# Fitting a minibinder to a Morganella morganii DUF1460 protein

The surface this binder covers is a largely helical patch of aromatic and aliphatic side chains, bordered by strands, loops and several arginines. It belongs to a DUF1460 domain-containing protein from Morganella morganii. All structures and outcomes here are computed, and none is measured.

Target sequence: MGSPGSPEILVADLNALDCFTFLDYTEALKRSPQQQNFRNRLMHIRYKNGEVNYYQRRHFLSDWVSGPQPVAQDITRQLSPDYRVTHKMLNQKKNGSRYIPDIPVTARDITWLPVSALTPAVLSQLQTGDYIGIYSDRPGLDVSHAGVIIRTPDGLFLRNASSKRNEQRVIDSPLRTYLQNKTGIVVYRSAFAP

Starting binder, 85 residues: GYDFDKIMKIVAKNVKIEKFKTEEDFKDYRMQIAILILLDPKYKKEFEEKFKNGSKRVKELFKLALEDVEYFKKDGVFLAEVEEN

Structure prediction before any mutation:
């Protein structure tokens, strides 16, 4: 990974996997079956305009649904009329400093569903491959964590990479259980048509 | 919903015919297999079946992908939750 003052390079390595890069790899995988070019697909998903550059990296999950070439569609408001819209100054902490060095502060409206809105009817609309972001109440952040929906005969699960010390791995979390004590979610659906 | 079964079958076919000319291509298929298994553990057995009669190179690729899955399950990269400050 690059930083200000360091060359940015594309990293496609499970040793650098985190919750957001797990989603990057999942989407690249979706787009690679005819080929050929997993690294090329990853490049265009992780970086705006496919420019491998620290400043062009999608640093926030909502970057996925923004701009002229979005990776995904924000379907959150389509799932339920009970959605909320919160204005965020992305990257700006409460004290005014930045979460990510040298990346601009960006004004962005985040559409999210409170957990109370996740009725069985809403959950039935989620499809395998949908991306879930855990909405963050914190100023300057859109989400605090993310994962991939997997629908099985046994239920609806969130595949996510855990950051907890004793769970340093991708884990299979039943969605309802995982969302206990969370504020809400965003739901993004891949723009790629197979 | 998205059909990862279709992707698994395509990846398996491409690996069996050794559609990897460079070390980078080899690593790319290795990564794709690992990610599929992390997405759905059922794919481990499906890849085992598809590769049982594969070449030495195909079996080595699969072995390395399985090691990647196990490494990540045990000692994978931290996903830090956003700190509350």
């Amino acid at each position: 990974m690059g930083s200000p003052g360091s060359p940015e390079i594309l990293v496609a390595d499970l040793n650098a996997l985190d919750c957001f890069t797990f989603l990057d790899y999942t989407e690249a995988l979706k787009r690679s079956p005819q080929q050929q070019n997993f690294r090329n697909r990853l490049m265009h998903i992780r970086y705006k305009n496919g420019e491998v550059n620290y400043y062009q990296r999608r640093h926030f999950l909502s970057d996925w649904v923004s701009g002229p070439q979005p990776v995904a569609q924000d379907i959150t408001r389509q799932l339920s009329p009970d959605y909320r819209v919160t204005h965020k100054m992305l990257n700006q902490k409460k004290n005014g400093s930045r979460y990510i060095p040298d990346i601009p502060v960006t004004a962005r409206d985040i559409t999210w569903l409170p957990v109370s809105a996740l009725t069985p009817a809403v959950l039935s609309q989620l499809q395998t491959g949908d991306y879930i972001g855990i909405y963050s109440d914190r100023p300057g952040l859109d989400v605090s964590h993310a994962g991939v929906i997997i629908r099985t005969p046994d239920g609806l699960f969130l595949r996510n990479a855990s950051s907890k010390r004793n769970e340093q791995r991708v884990i299979d979390s039943p969605l309802r259980t995982y969302l206990q004590n969370k504020t809400g979610i965003v739901v993004y659906r891949s723009a790629f048509a197979p | 919903g998205y059909d990862f079964d279709k992707i698994m079958k395509i990846v398996a076919k491409n690996v069996k015919i050794e559609k990897f000319k460079t070390e980078e291509d080899f690593k790319d298929y290795r990564m794709q297999i690992a990610i599929l298994i992390l997405l759905d553990p059922k794919y481990k057995k499906e890849f085992e079946e598809k590769f049982k009669n594969g070449s030495k190179r195909v079996k080595e690729l699969f072995k390395l992908a399985l090691e990647d899955v196990e490494y990540f399950k045990k000692d994978g990269v931290f996903l830090a939750e956003v700190e509350e400050n």

Each candidate makes replacements in the template, the best binder so far.

## 1. Positions 1 and 32

Should G to Q at position 1 and Q to H at position 32 be introduced, predicted recognition of the target will deteriorate sharply. In the template, G1 grazes target Q127 and T128, while Q32, in the second helix, rests against target L29 and F38. A rigid histidine ring may fit there less well than a flexible amide, but the candidate has no reliable pose in which to check.

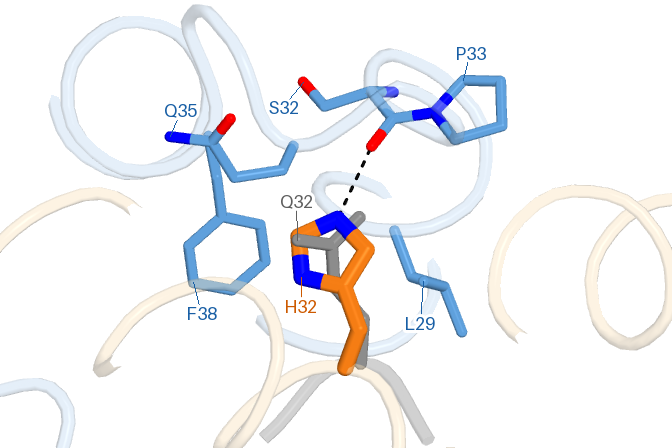
Q to H at position 32 near target L29 and F38, with the old side chain gray, the new one orange and target residues blue. Throughout, dashed lines are the polar contacts of just the one model drawn; the text goes by what most predictions agree on, which may be fewer bonds.

## 2. Positions 73 and 78

If K to F at position 73 and F to L at position 78 are introduced, the computed verdict is improved binding. Position 73, in the fourth helix, moves from target R169 to R165, and loop position 78 trades target Q168 for faint contact with A161 and S162. Binder E24 also gains a salt bridge to target R39. Removing a lysine near arginines could ease repulsion, though neither replacement is isolated. This becomes the template.

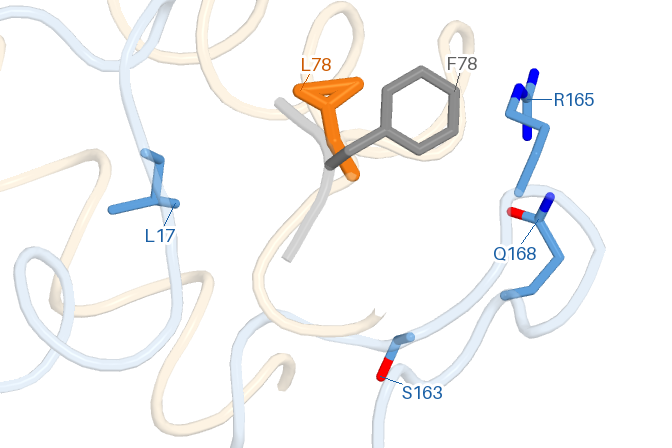
F to L at position 78, with target L17, S163, R165 and Q168.

## 3. Positions 2, 4, 7 and 25

Consider Y to D at position 2, F to E at position 4, I to T at position 7 and D to E at position 25, which together greatly worsen predicted binding. No dependable pose emerges. The template's Y2 lies against target K30, F192 and P194, F4 against target T26 and K30, I7 against target L29, and D25 against target Q36. Turning two well-packed rings into acids is the likeliest cost, since burying charge is expensive.

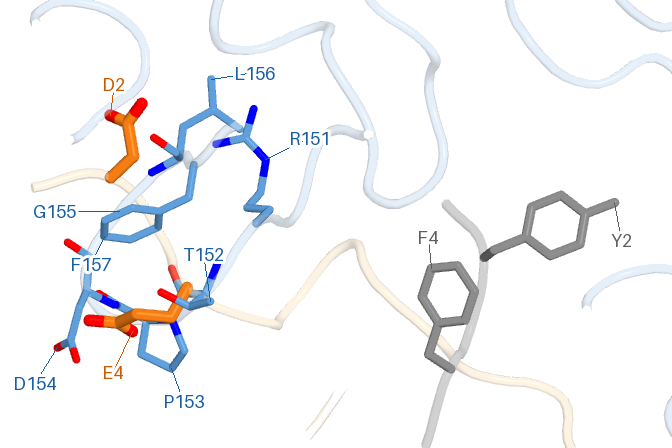
F to E at position 4 and Y to D at position 2, laid onto the template's pose, with target R151 through F157.

## 4. Positions 1, 38, 73 and 74

The model suggests that G to Y at position 1, L to V at position 38, F to E at position 73 and K to S at position 74 leave affinity far lower than before. Position 1 loses its backbone hydrogen bond to target Q127, and position 73 leaves target R165. Position 38 stays marginal and 74 makes no steady contact. The binder shifts, breaking the backbone pairing of its Y2 with target T128, so a loosened N-terminus may be responsible.

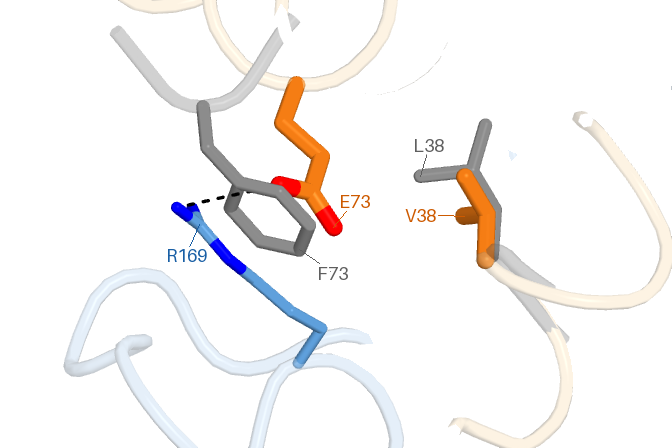
F to E at position 73 and L to V at position 38 near target R169, with the old binder laid onto the new pose.

## 5. Positions 25, 70, 73 and 84

For D to V at position 25, E to L at position 70, F to H at position 73 and E to N at position 84, the model reports severely impaired binding. The template's D25 touches target Q36 and its F73 meets target R165, while the other two have no lasting partner. Losing three acids might matter beside so many arginines, but without a credible pose the cause stays open.

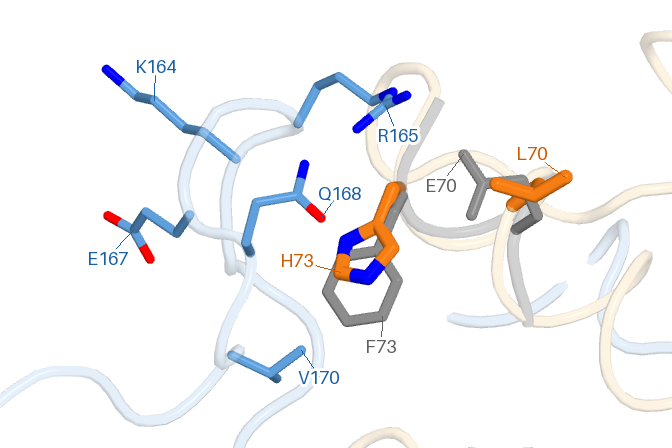
F to H at position 73 and E to L at position 70, laid onto the template's pose, with target K164, R165 and Q168.

## 6. Positions 7, 24, 28 and 41

Per the model, binding after I to E at position 7, E to D at position 24, D to L at position 28 and P to A at position 41 moves steeply downward. The complex cannot be placed with confidence. In the template, I7 covers target L29, P41 brushes target R159, and both E24 and D28 meet target R39. Shortening one acid and removing the other plausibly leaves that arginine poorly paired.

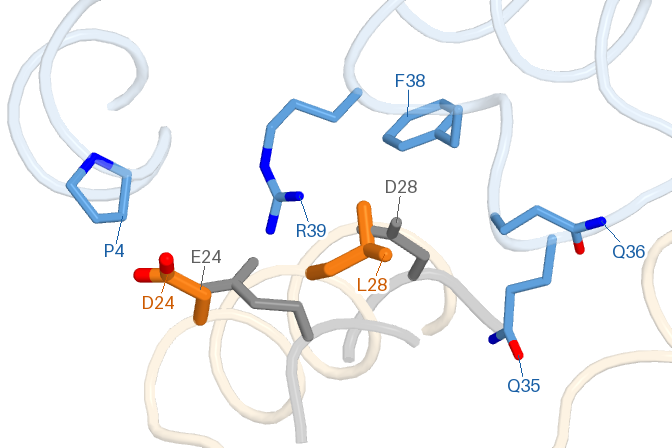
D to L at position 28 and E to D at position 24, with target Q36, F38 and R39.

## 7. Position 40

Should D to N at position 40 be made, modelled recognition will fall off heavily. No convincing pose remains, although the template's D40, in the loop after the second helix, only skims target I150 and R159. Asparagine keeps the size but drops the charge, so this lone replacement suggests that the charge matters, perhaps by attracting that arginine or stabilizing the loop.

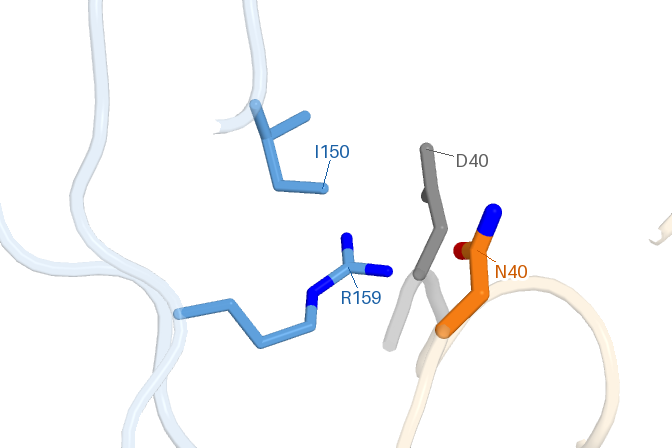
D to N at position 40, with target I150 and R159.

## 8. Position 10

If I to E at position 10 is introduced, the predicted verdict is a large improvement. In the first helix, I10 presses on target P33 and Q34, whereas E10 hardly reaches P33. The binder settles differently: its F4 gains target L29, its I35 gains target F38, and its D28 hydrogen-bonds to the F38 backbone. Giving up a hydrophobic contact at the rim may let the center seat better. This becomes the template.

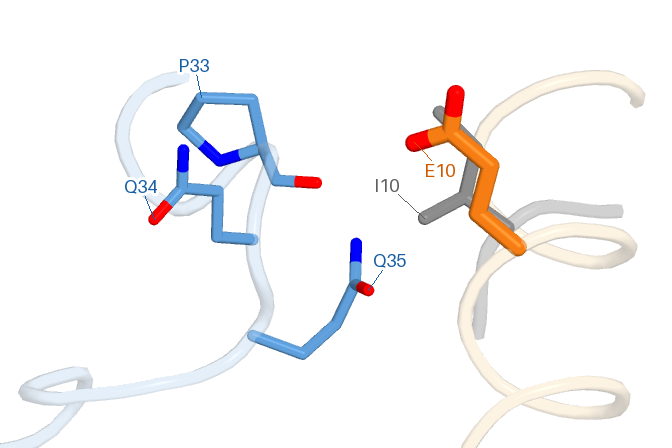
I to E at position 10, with target P33, Q34 and Q35.

## 9. Positions 24, 29, 74 and 76

Consider E to R at position 24, Y to F at position 29, K to A at position 74 and G to H at position 76, which make computed binding much worse. Binder R24 puts positive charge beside target R39, a probable repulsion, and F29 loses tyrosine's contact with target Q35. Binder A74 remains peripheral and H76 reaches target R159, but the pose shifts and binder Y2 lets go of target F192.

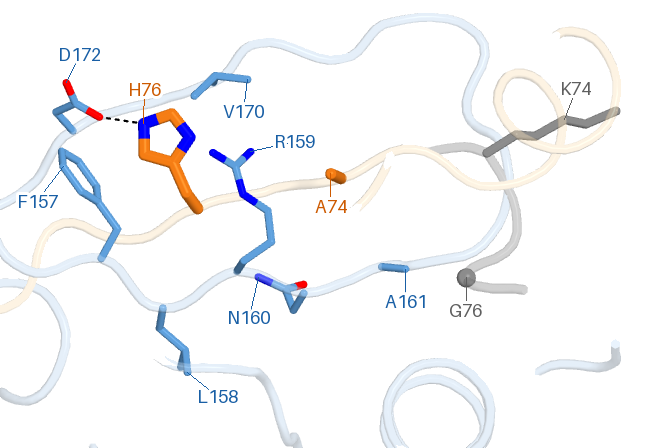
G to H at position 76 and K to A at position 74 near target R159, N160 and A161, with the old binder laid onto the new pose.

## 10. Positions 24 and 73

The model suggests that E to P at position 24 and F to L at position 73 leave affinity much lower. The template's E24 makes a backbone hydrogen bond with target R39, and its F73 leans on target Q168 and R169. Proline lacks an amide hydrogen and could disturb the second helix, though no trustworthy pose is available to confirm this.

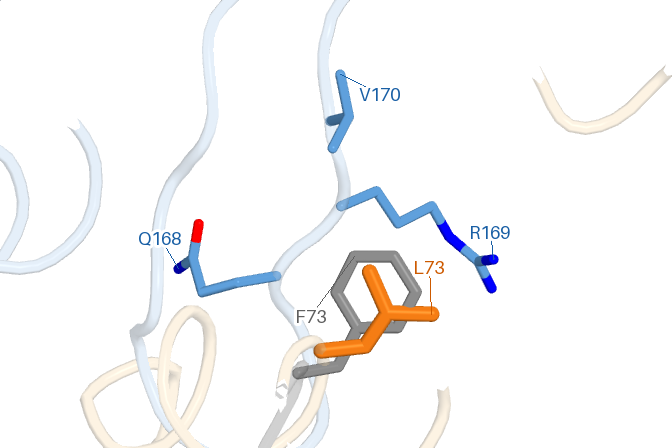
F to L at position 73, laid onto the template's pose, with target Q168, R169 and V170.

## 11. Positions 24 and 32

With E to F at position 24 and Q to N at position 32, the model returns strongly impaired binding. Binder F24 still meets target R39, but without the backbone hydrogen bond. Binder N32 keeps target L29 and loses Q35 and F38, perhaps because it is one carbon shorter. As the pose shifts, binder L78 also leaves target Y25.

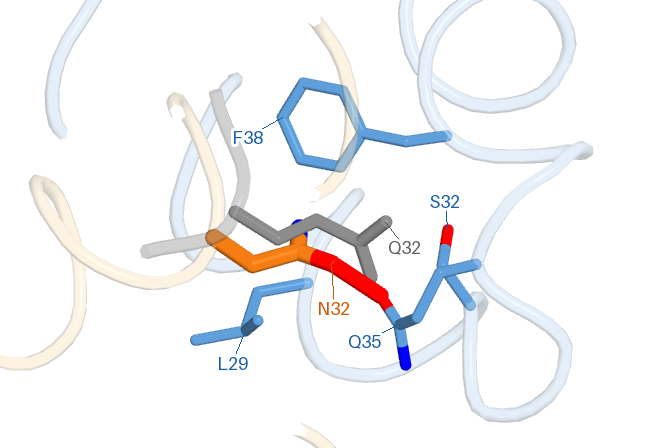
Q to N at position 32, with target L29, Q35 and F38.

## 12. Positions 2, 31, 32 and 82

Per the model, binding after Y to F at position 2, M to L at position 31, Q to M at position 32 and V to E at position 82 moves downward. Binder F2 retains target K30 and P194 but loses tyrosine's hydrogen bonds with target T128 and F192. In the shifted pose, binder L31 and M32 touch more residues, yet M32 cannot keep glutamine's hydrogen bond to target Q35. Position 82 stays out of contact. Extra packing apparently fails to repay the lost polar interactions.

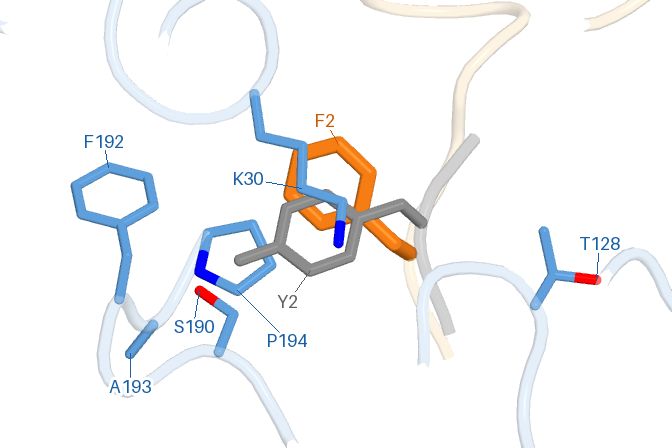
Y to F at position 2, with target K30, T128, F192 and P194.

## 13. Positions 17, 25, 35 and 50

Should I to K at position 17, D to E at position 25, I to S at position 35 and K to E at position 50 be made, predicted recognition will improve. Of these, only position 35 steadily touches the target, and serine keeps L29 while releasing Y25 and F38. Binder L38 now reaches target Y25, and binder D40 forms a salt bridge with target R159. A smaller side chain may allow closer seating, but the credit cannot be divided. This becomes the template.

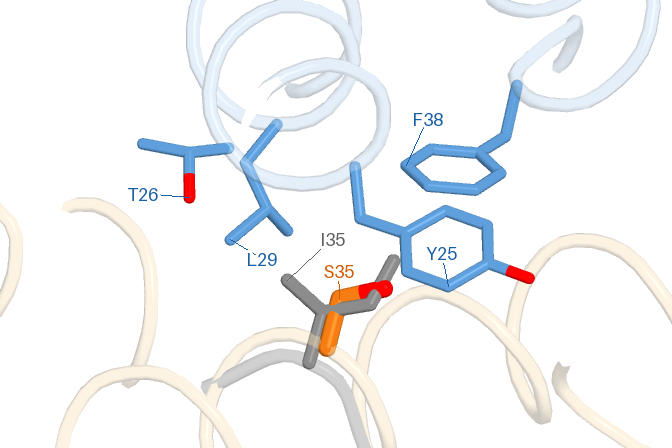
I to S at position 35, with target Y25, L29 and F38.

## 14. Positions 14, 24, 70 and 72

If N to D at position 14, E to L at position 24, E to L at position 70 and F to N at position 72 are introduced, the modelled verdict is major impairment. The pose becomes indeterminate. In the template, positions 14 and 24 touch the target only lightly and 70 has no stable partner, whereas F72 lies on target T21 and Y25. Losing that ring is a reasonable suspect.

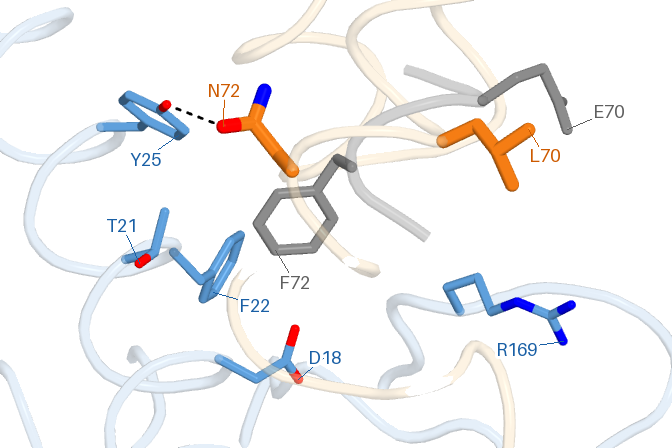
F to N at position 72 and E to L at position 70, with target T21, F22 and Y25.

## 15. Position 73

Consider F to K at position 73, which leaves predicted binding about where it is. The restored lysine contacts target Q168 instead of R169. Binder A80 gains a backbone hydrogen bond to target R39, while binder L38 loses target Y25. The ring therefore seems dispensable in this setting, and the template keeps F73.

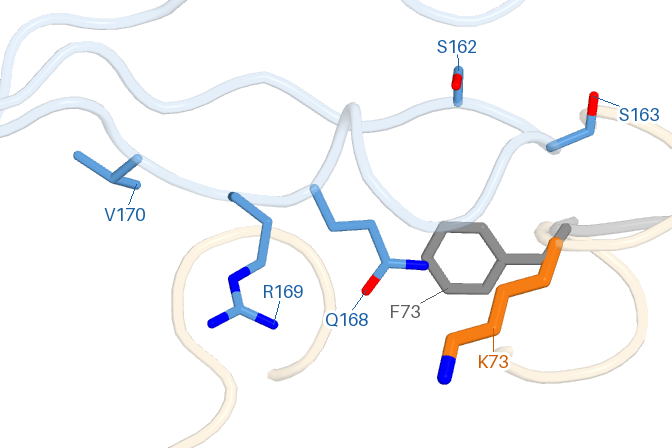
F to K at position 73, with target Q168, R169 and V170.

## What the target wants

Candidate 13 is the best overall, with a confidently modelled interface and far better predicted binding than the start. It carries E10, K17, E25, S35, E50, F73 and L78.

Final binder: GYDFDKIMKEVAKNVKKEKFKTEEEFKDYRMQIASLILLDPKYKKEFEEEFKNGSKRVKELFKLALEDVEYFFKDGVLLAEVEEN

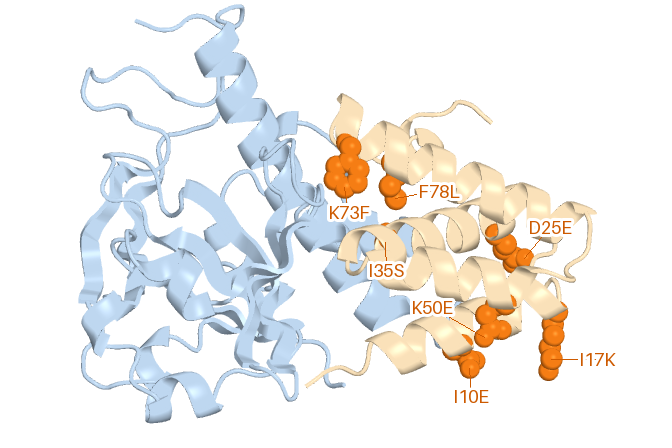
The final complex, with the target pale blue, the binder pale orange and side chains that differ from the start as orange spheres.

The predictions favor aromatic binder residues at positions 2 and 4, with Y2 hydrogen-bonding to the backbone of target T128 and F192, and F4 against target T26 and K30. Target F22, Y25 and L29 take nonpolar cover from binder L36, L38, L39, F72 and L78. Binder Q32 spans target L29 and F38, and a small serine is accommodated at position 35.

Around this center, the predictions favor binder acids: D40 facing target R159, E24 and D28 near target R39, and E81 paired with target R46. Position 10 prefers glutamate to isoleucine, while position 73 accepts phenylalanine or lysine.

The clearest thing to avoid is neutralizing binder D40 to asparagine. Candidates that replace binder Y2, F4, E24, Q32 or F72 also fare worse in the predictions, though always with other replacements sharing the blame.